Side-chain changes in a minibinder against a Geodermatophilus STAS domain protein

The target is a STAS domain-containing protein from Geodermatophilus.

Target sequence: MGGVHRLSAGSEPPSGASRVVHEDAGPVLHLLGDVDGPLVGQLRAEGVDERELVAVHVASVGYIDSAGLSLLVRWAQSAARDGRPAVLRHASPRFREVLDLAGISVLSTLEDDGRA

Starting minibinder, 83 residues: FSPEGFRRLIALLASARGNRSAQKALLAKARAAIERVENEGKDAIIEYTIKGVHYRFVFPASKARASLLFLRVMRNLLEDALQ

The site is mostly helical and takes in target R44, a stretch from D65 to R81, and another from V98 to L107. All structures and effects on binding here are computed, not measured, and reflect how a structure prediction model judges the interface.

Each step changes the parent, meaning the best design so far. Residues and positions belong to the binder unless marked as the target's.

1. Q: What does L to Y at position 77, in helix 3, do? A: It is predicted to destabilize the complex greatly, so L77 stays. The leucine rests against target V73 and R74, whereas the tyrosine variant cannot be placed reliably. A larger ring with a polar tip probably fits poorly in this space.

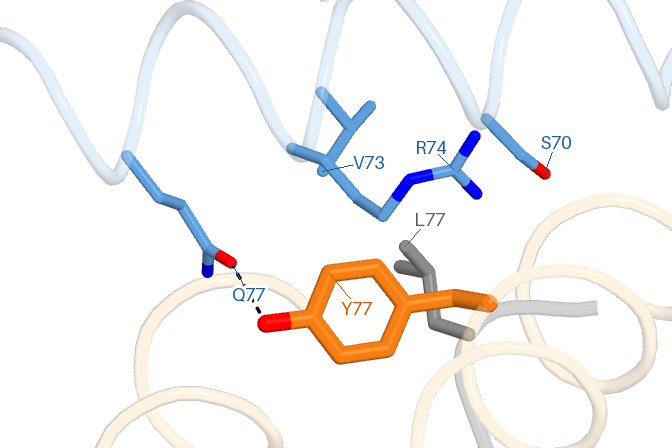
L to Y at position 77, with the old side chain gray, the new one orange, and target S70, V73, R74 and Q77 blue. These views use one predicted model apiece and draw its polar contacts as dashes; the discussion ignores those that don't recur across predictions.

2. Q: How does A to E at position 14, in helix 1, fare? A: It is predicted to boost binding and is carried forward. Alanine has no consistent contact, but glutamate reaches far enough to hydrogen bond with target Q77 and form a salt bridge with target R81, which likely explains the gain. Elsewhere, R17 settles against target R81 and L77 against target S70, while R72 eases away from target S66.

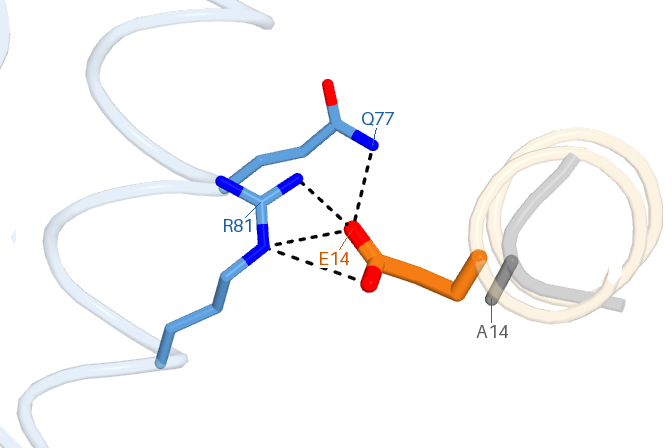
A to E at position 14, with target Q77 and R81.

3. Q: What follows from F to M at position 6, in helix 1? A: The variant is predicted to bind better and becomes the parent. Methionine keeps the ring's contacts with target G103, I104 and L107 but gives up target V73. Its flexible chain may fit this nonpolar patch more comfortably.

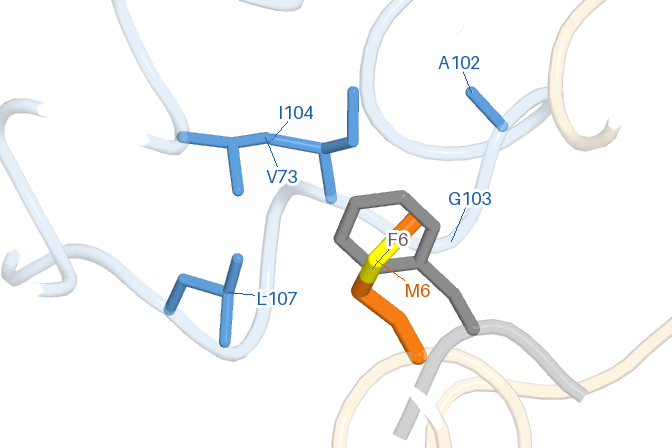
F to M at position 6, with target V73, G103, I104 and L107.

4. Q: What about R to L at position 7 together with L to A at position 69? A: The pair is predicted to be very harmful and is dropped. In the parent, R7 in helix 1 touches target V106, and L69 in helix 3 nestles among target S66, L69, L101 and A102. The variant has no dependable binding arrangement. Removing most of that leucine plausibly leaves a cavity, though the two changes are not separated.

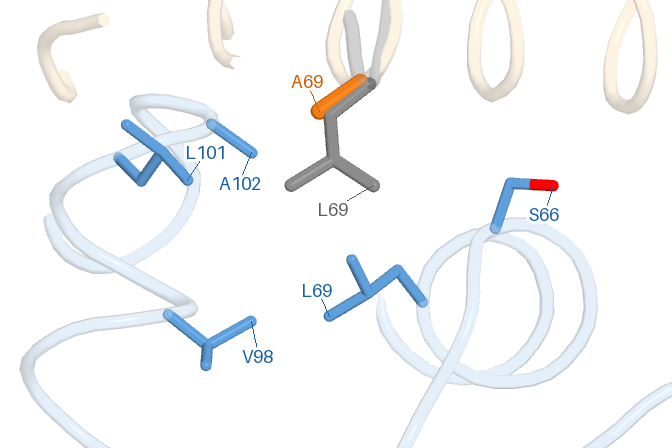
L to A at position 69, overlaid on the parent's pose, with target S66, L69, L101 and A102.

5. Q: What is the effect of L to V at position 77? A: It is predicted to diminish binding, and the parent stands. Valine meets the same target residues as leucine, S70, V73 and R74, and D80 gains a contact with target R74. The contacts do not explain the loss, although a shorter, beta-branched side chain may fill the space less well or suit the helix less.

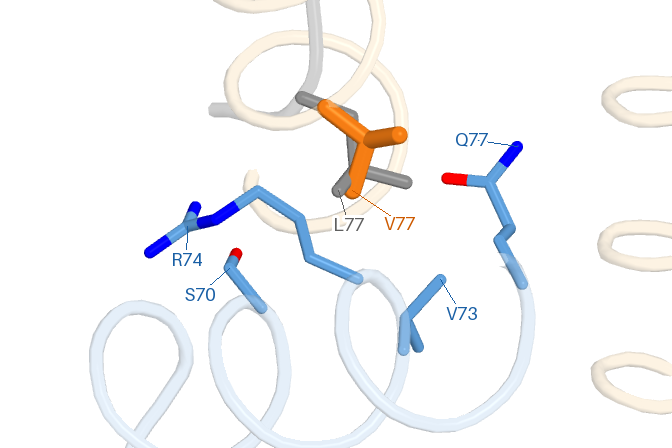
L to V at position 77, with target S70, V73 and R74.

6. Q: How does the design respond to V to N at position 73, in helix 3? A: It is predicted to bind far worse, so V73 remains. Valine lies against target S66, and with asparagine the model cannot settle on a placement. A polar amide may be costly to bury here without suitable hydrogen bond partners.

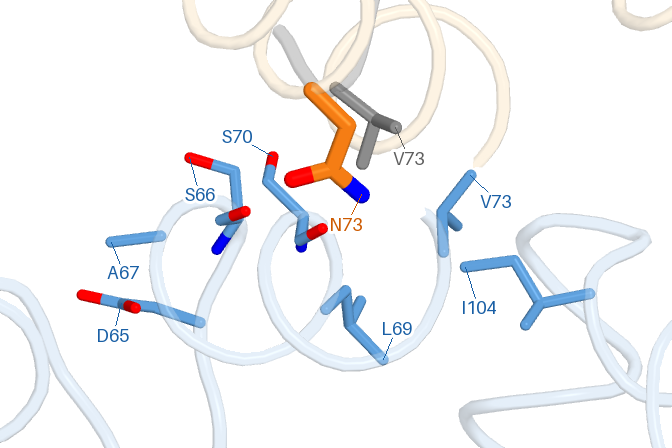
V to N at position 73, overlaid on the parent's pose, with target S66, L69 and S70.

7. Q: What does P to I at position 3, in helix 1, do? A: The variant underperforms in silico and is set aside. Both residues touch target V106, so the contacts offer no explanation. Proline often suits the first turn of a helix, and it may help shape this end of the binder.

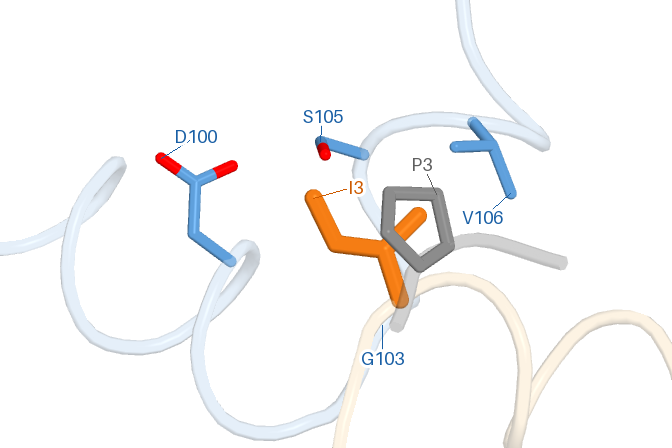
P to I at position 3, with target G103, S105 and V106.

8. Q: What happens with R to I at position 72 and N to W at position 76, both in helix 3? A: Together they are predicted to destabilize the complex severely, and neither is kept. R72 only grazes target S66 and S70, while N76 hydrogen bonds to the backbone of target S66 and to target S70. The variant's placement is uncertain. Replacing that small amide with a bulky ring is the likelier cause, but neither change is tested alone.

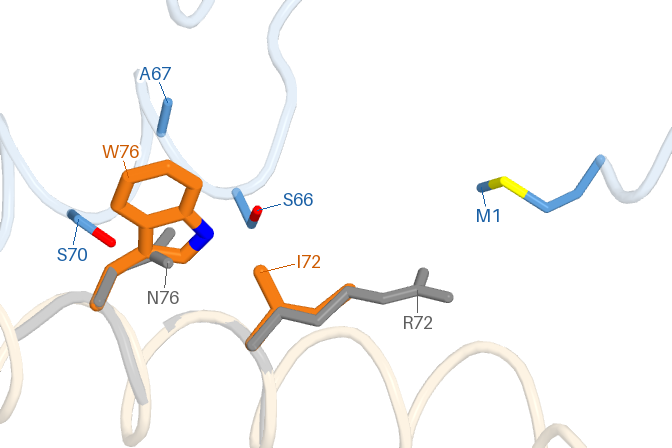
R to I at position 72 and N to W at position 76, overlaid on the parent's pose, with target S66, A67 and S70.

9. Q: How does D to W at position 80, in helix 3, fare? A: It is predicted to diminish binding sharply, so D80 stays. Aspartate forms a salt bridge with target R44, and the tryptophan variant yields no trustworthy model of the complex. Lost charge pairing, added bulk or both could be responsible.

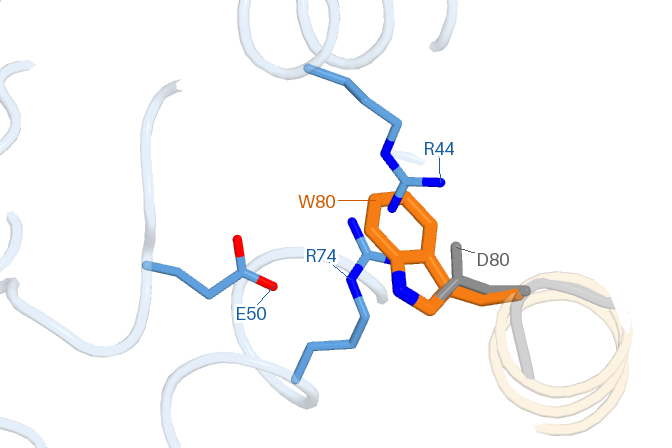
D to W at position 80, overlaid on the parent's pose, with target R44, E50 and R74.

10. Q: What comes of R to K at position 72 plus R to K at position 75, in helix 3? A: The pair is predicted to be helpful, and both lysines enter the parent. Position 72 still just brushes target S66 and S70, and position 75 has no lasting contact before or after. Elsewhere, F1 gains a hydrogen bond between its backbone and that of target L101. The charges are unchanged, and the local contacts reveal neither why the pair helps nor which lysine matters.

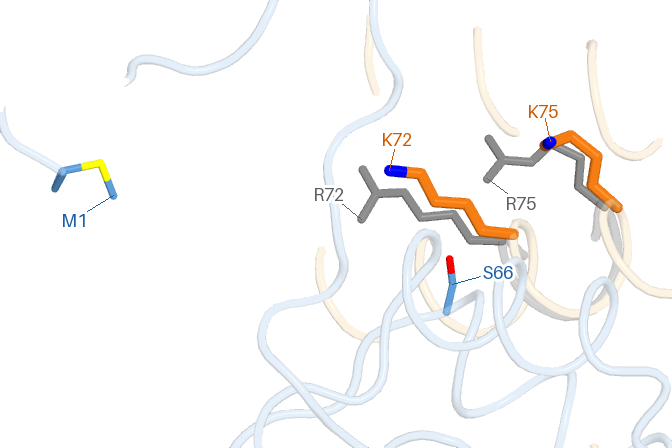
R to K at positions 72 and 75, with target M1 and S66.

11. Q: What does M to F at position 6 do in this parent? A: The variant is predicted to bind worse, so M6 is retained. Phenylalanine regains target V73 alongside target G103, I104 and L107, while R17 loses its packing against target R81. This agrees with step 3 and suggests that fit matters more here than touching an extra residue.

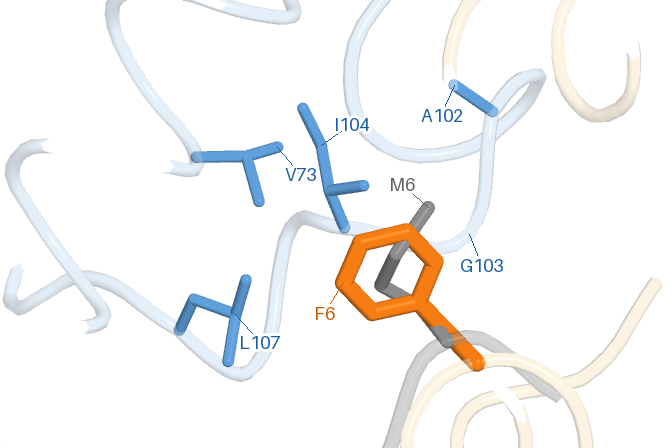
M to F at position 6, with target V73, G103, I104 and L107.

12. Q: What is the effect of F to V at position 70, in helix 3? A: It is predicted to stabilize the complex greatly and is carried forward. Phenylalanine hardly meets target A102, whereas valine sits against it. F1 also adds a backbone hydrogen bond to target G103. The smaller side chain may let this part of the target draw closer to the binder.

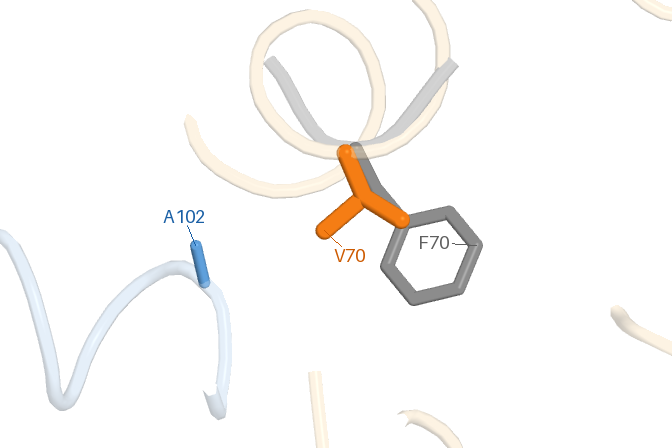
F to V at position 70, with target A102.

13. Q: What about E to T at position 14 with A to W at position 66? A: The variant underperforms badly in silico and is dropped. Threonine only skims target Q77, losing glutamate's hydrogen bond there and its salt bridge with target R81. In helix 3, tryptophan touches target L101 as alanine does, but F1 loses its contacts with target L101, A102 and G103. Lost polar bonds and crowding by the ring may both contribute.

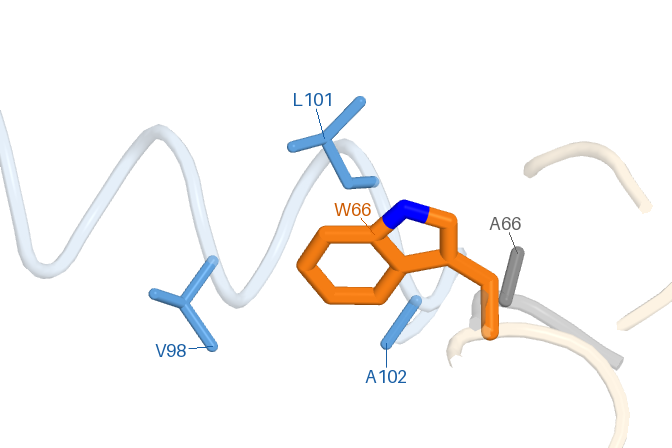
A to W at position 66, with target V98, L101 and A102.

14. Q: How do K to Y at position 72 and N to E at position 76 fare together? A: They are predicted to diminish binding, and the parent stands. Tyrosine remains peripheral, just grazing target S66. Glutamate lies against target S66, A67 and S70 but lacks asparagine's hydrogen bonds. That loss may outweigh a new salt bridge between D80 and target R74, though the tyrosine's share is unknown.

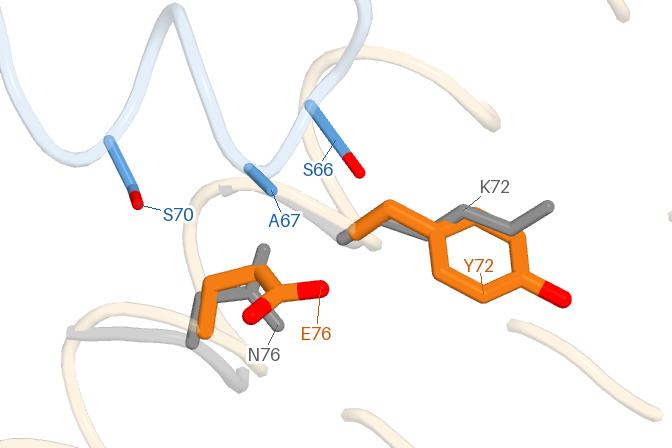
K to Y at position 72 and N to E at position 76, with target S66, A67 and S70.

15. Q: What follows from F to E at position 1, in the N-terminal loop, and L to G at position 77? A: The variant is predicted to bind far worse and is not kept. Glutamate loses F1's backbone bonds to target L101 and G103 and its contact with target A102. Glycine makes a backbone hydrogen bond to target S70 but has no side chain to cover target V73 and R74, and it may loosen the helix. Elsewhere, M6 loses target L107, N76 trades its bond to target S70 for one to target S66, and D80's contact with target R74 becomes a salt bridge. Either change could account for the decline.

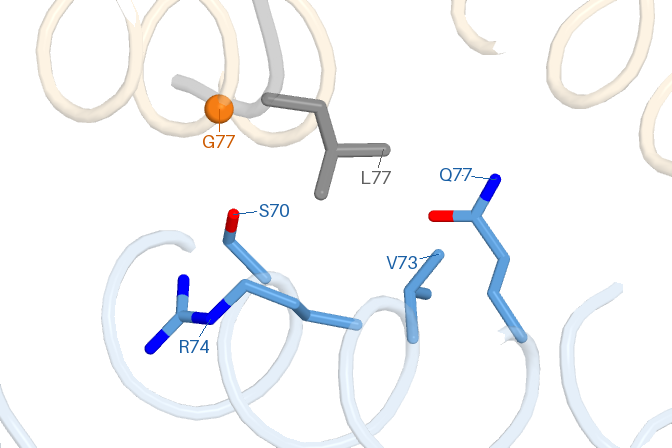
L to G at position 77, with target S70, V73 and R74.

16. Q: What does V to H at position 73 do? A: It is predicted to be very harmful, so V73 stays. The valine sits against target S66, while the histidine variant finds no convincing placement. Together with step 6, this suggests a snug spot that prefers a compact nonpolar side chain.

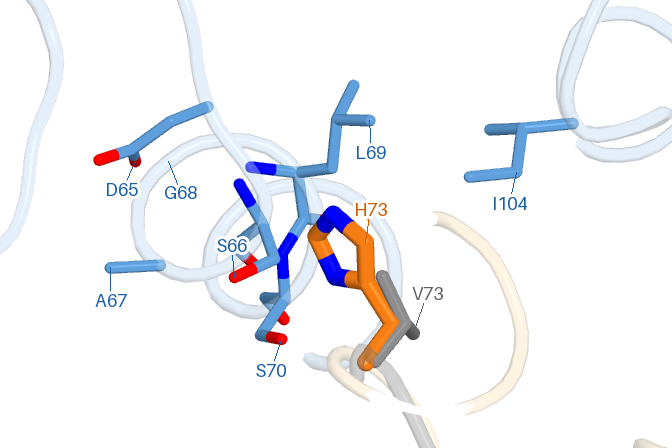
V to H at position 73, overlaid on the parent's pose, with target S66, L69 and S70.

17. Q: How does R to I at position 65, in helix 3, fare? A: It is predicted to be harmless but no improvement, so the parent keeps R65. Arginine leans on target L101, and isoleucine scarcely reaches it. That contact apparently contributes little.

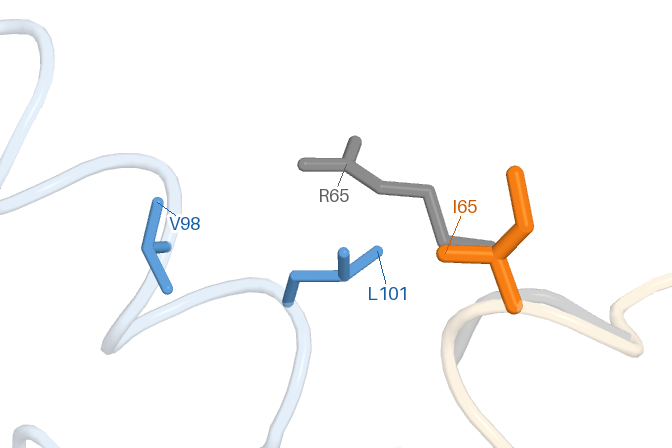
R to I at position 65, with target V98 and L101.

18. Q: What happens with F to W at position 1 and A to Y at position 66? A: The pair is predicted to destabilize the complex greatly and is dropped. Tryptophan hydrogen bonds to the backbone of target A102, but F1's bonds to target L101 and G103 are gone. Tyrosine still touches target L101. Although D80 gains a salt bridge with target R74, M6 and I10 lose target L107, and R65 loses target L101. The larger rings may push the surfaces apart, but their effects cannot be separated.

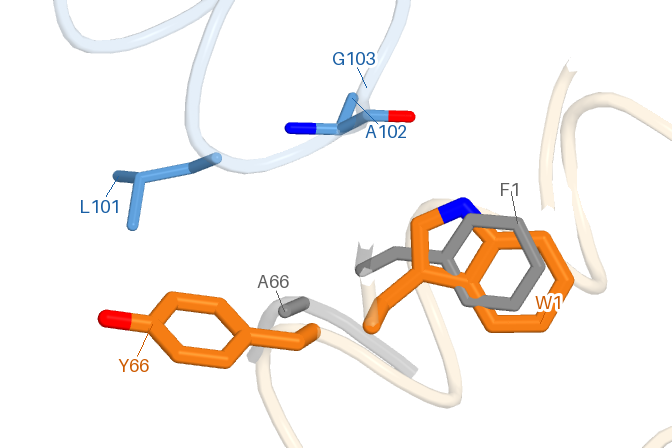
F to W at position 1 and A to Y at position 66, with target L101, A102 and G103.

19. Q: What is the effect of R to K at position 7? A: It is predicted to leave binding about the same, and R7 stays. Both side chains rest on target V106, probably through their nonpolar stems, which would explain why the kind of charged tip matters little.

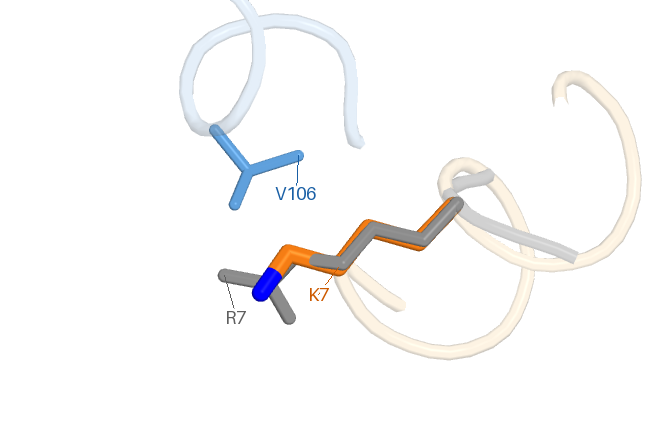
R to K at position 7, with target V106.

The best design is the one from step 12, which is predicted to bind far better than the start. It carries F to M at position 6, A to E at position 14, F to V at position 70, and R to K at positions 72 and 75.

Final sequence: FSPEGMRRLIALLESARGNRSAQKALLAKARAAIERVENEGKDAIIEYTIKGVHYRFVFPASKARASLLVLKVMKNLLEDALQ

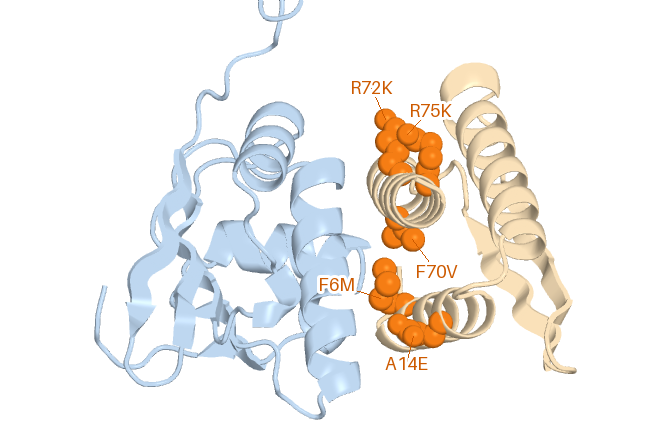
The whole final complex, with the target pale blue, the binder pale orange, and side chains that differ from the start as orange spheres.

Against this target, the predictions favor a closely fitted nonpolar center with polar partners around it. On helix 3, that means leucine at positions 69 and 77 and compact valine at positions 70 and 73, covering target A102 and the helical face from target S66 to R74. Flexible M6 suits target G103, I104 and L107, while P3 meets target V106 and the backbone of F1 bonds to target L101 and G103. The favored polar partners are E14 for target Q77 and R81, D80 for target R44, and N76 for target S66 and S70. Positions 7 and 65 tolerate lysine and isoleucine, respectively.

The predictions disfavor phenylalanine at positions 6 and 70, isoleucine at position 3, polar residues at position 73, tyrosine or valine at position 77, and tryptophan at position 80. On the weaker evidence of paired changes, they also argue against shrinking L69, putting a large ring at position 66, or replacing F1 or N76.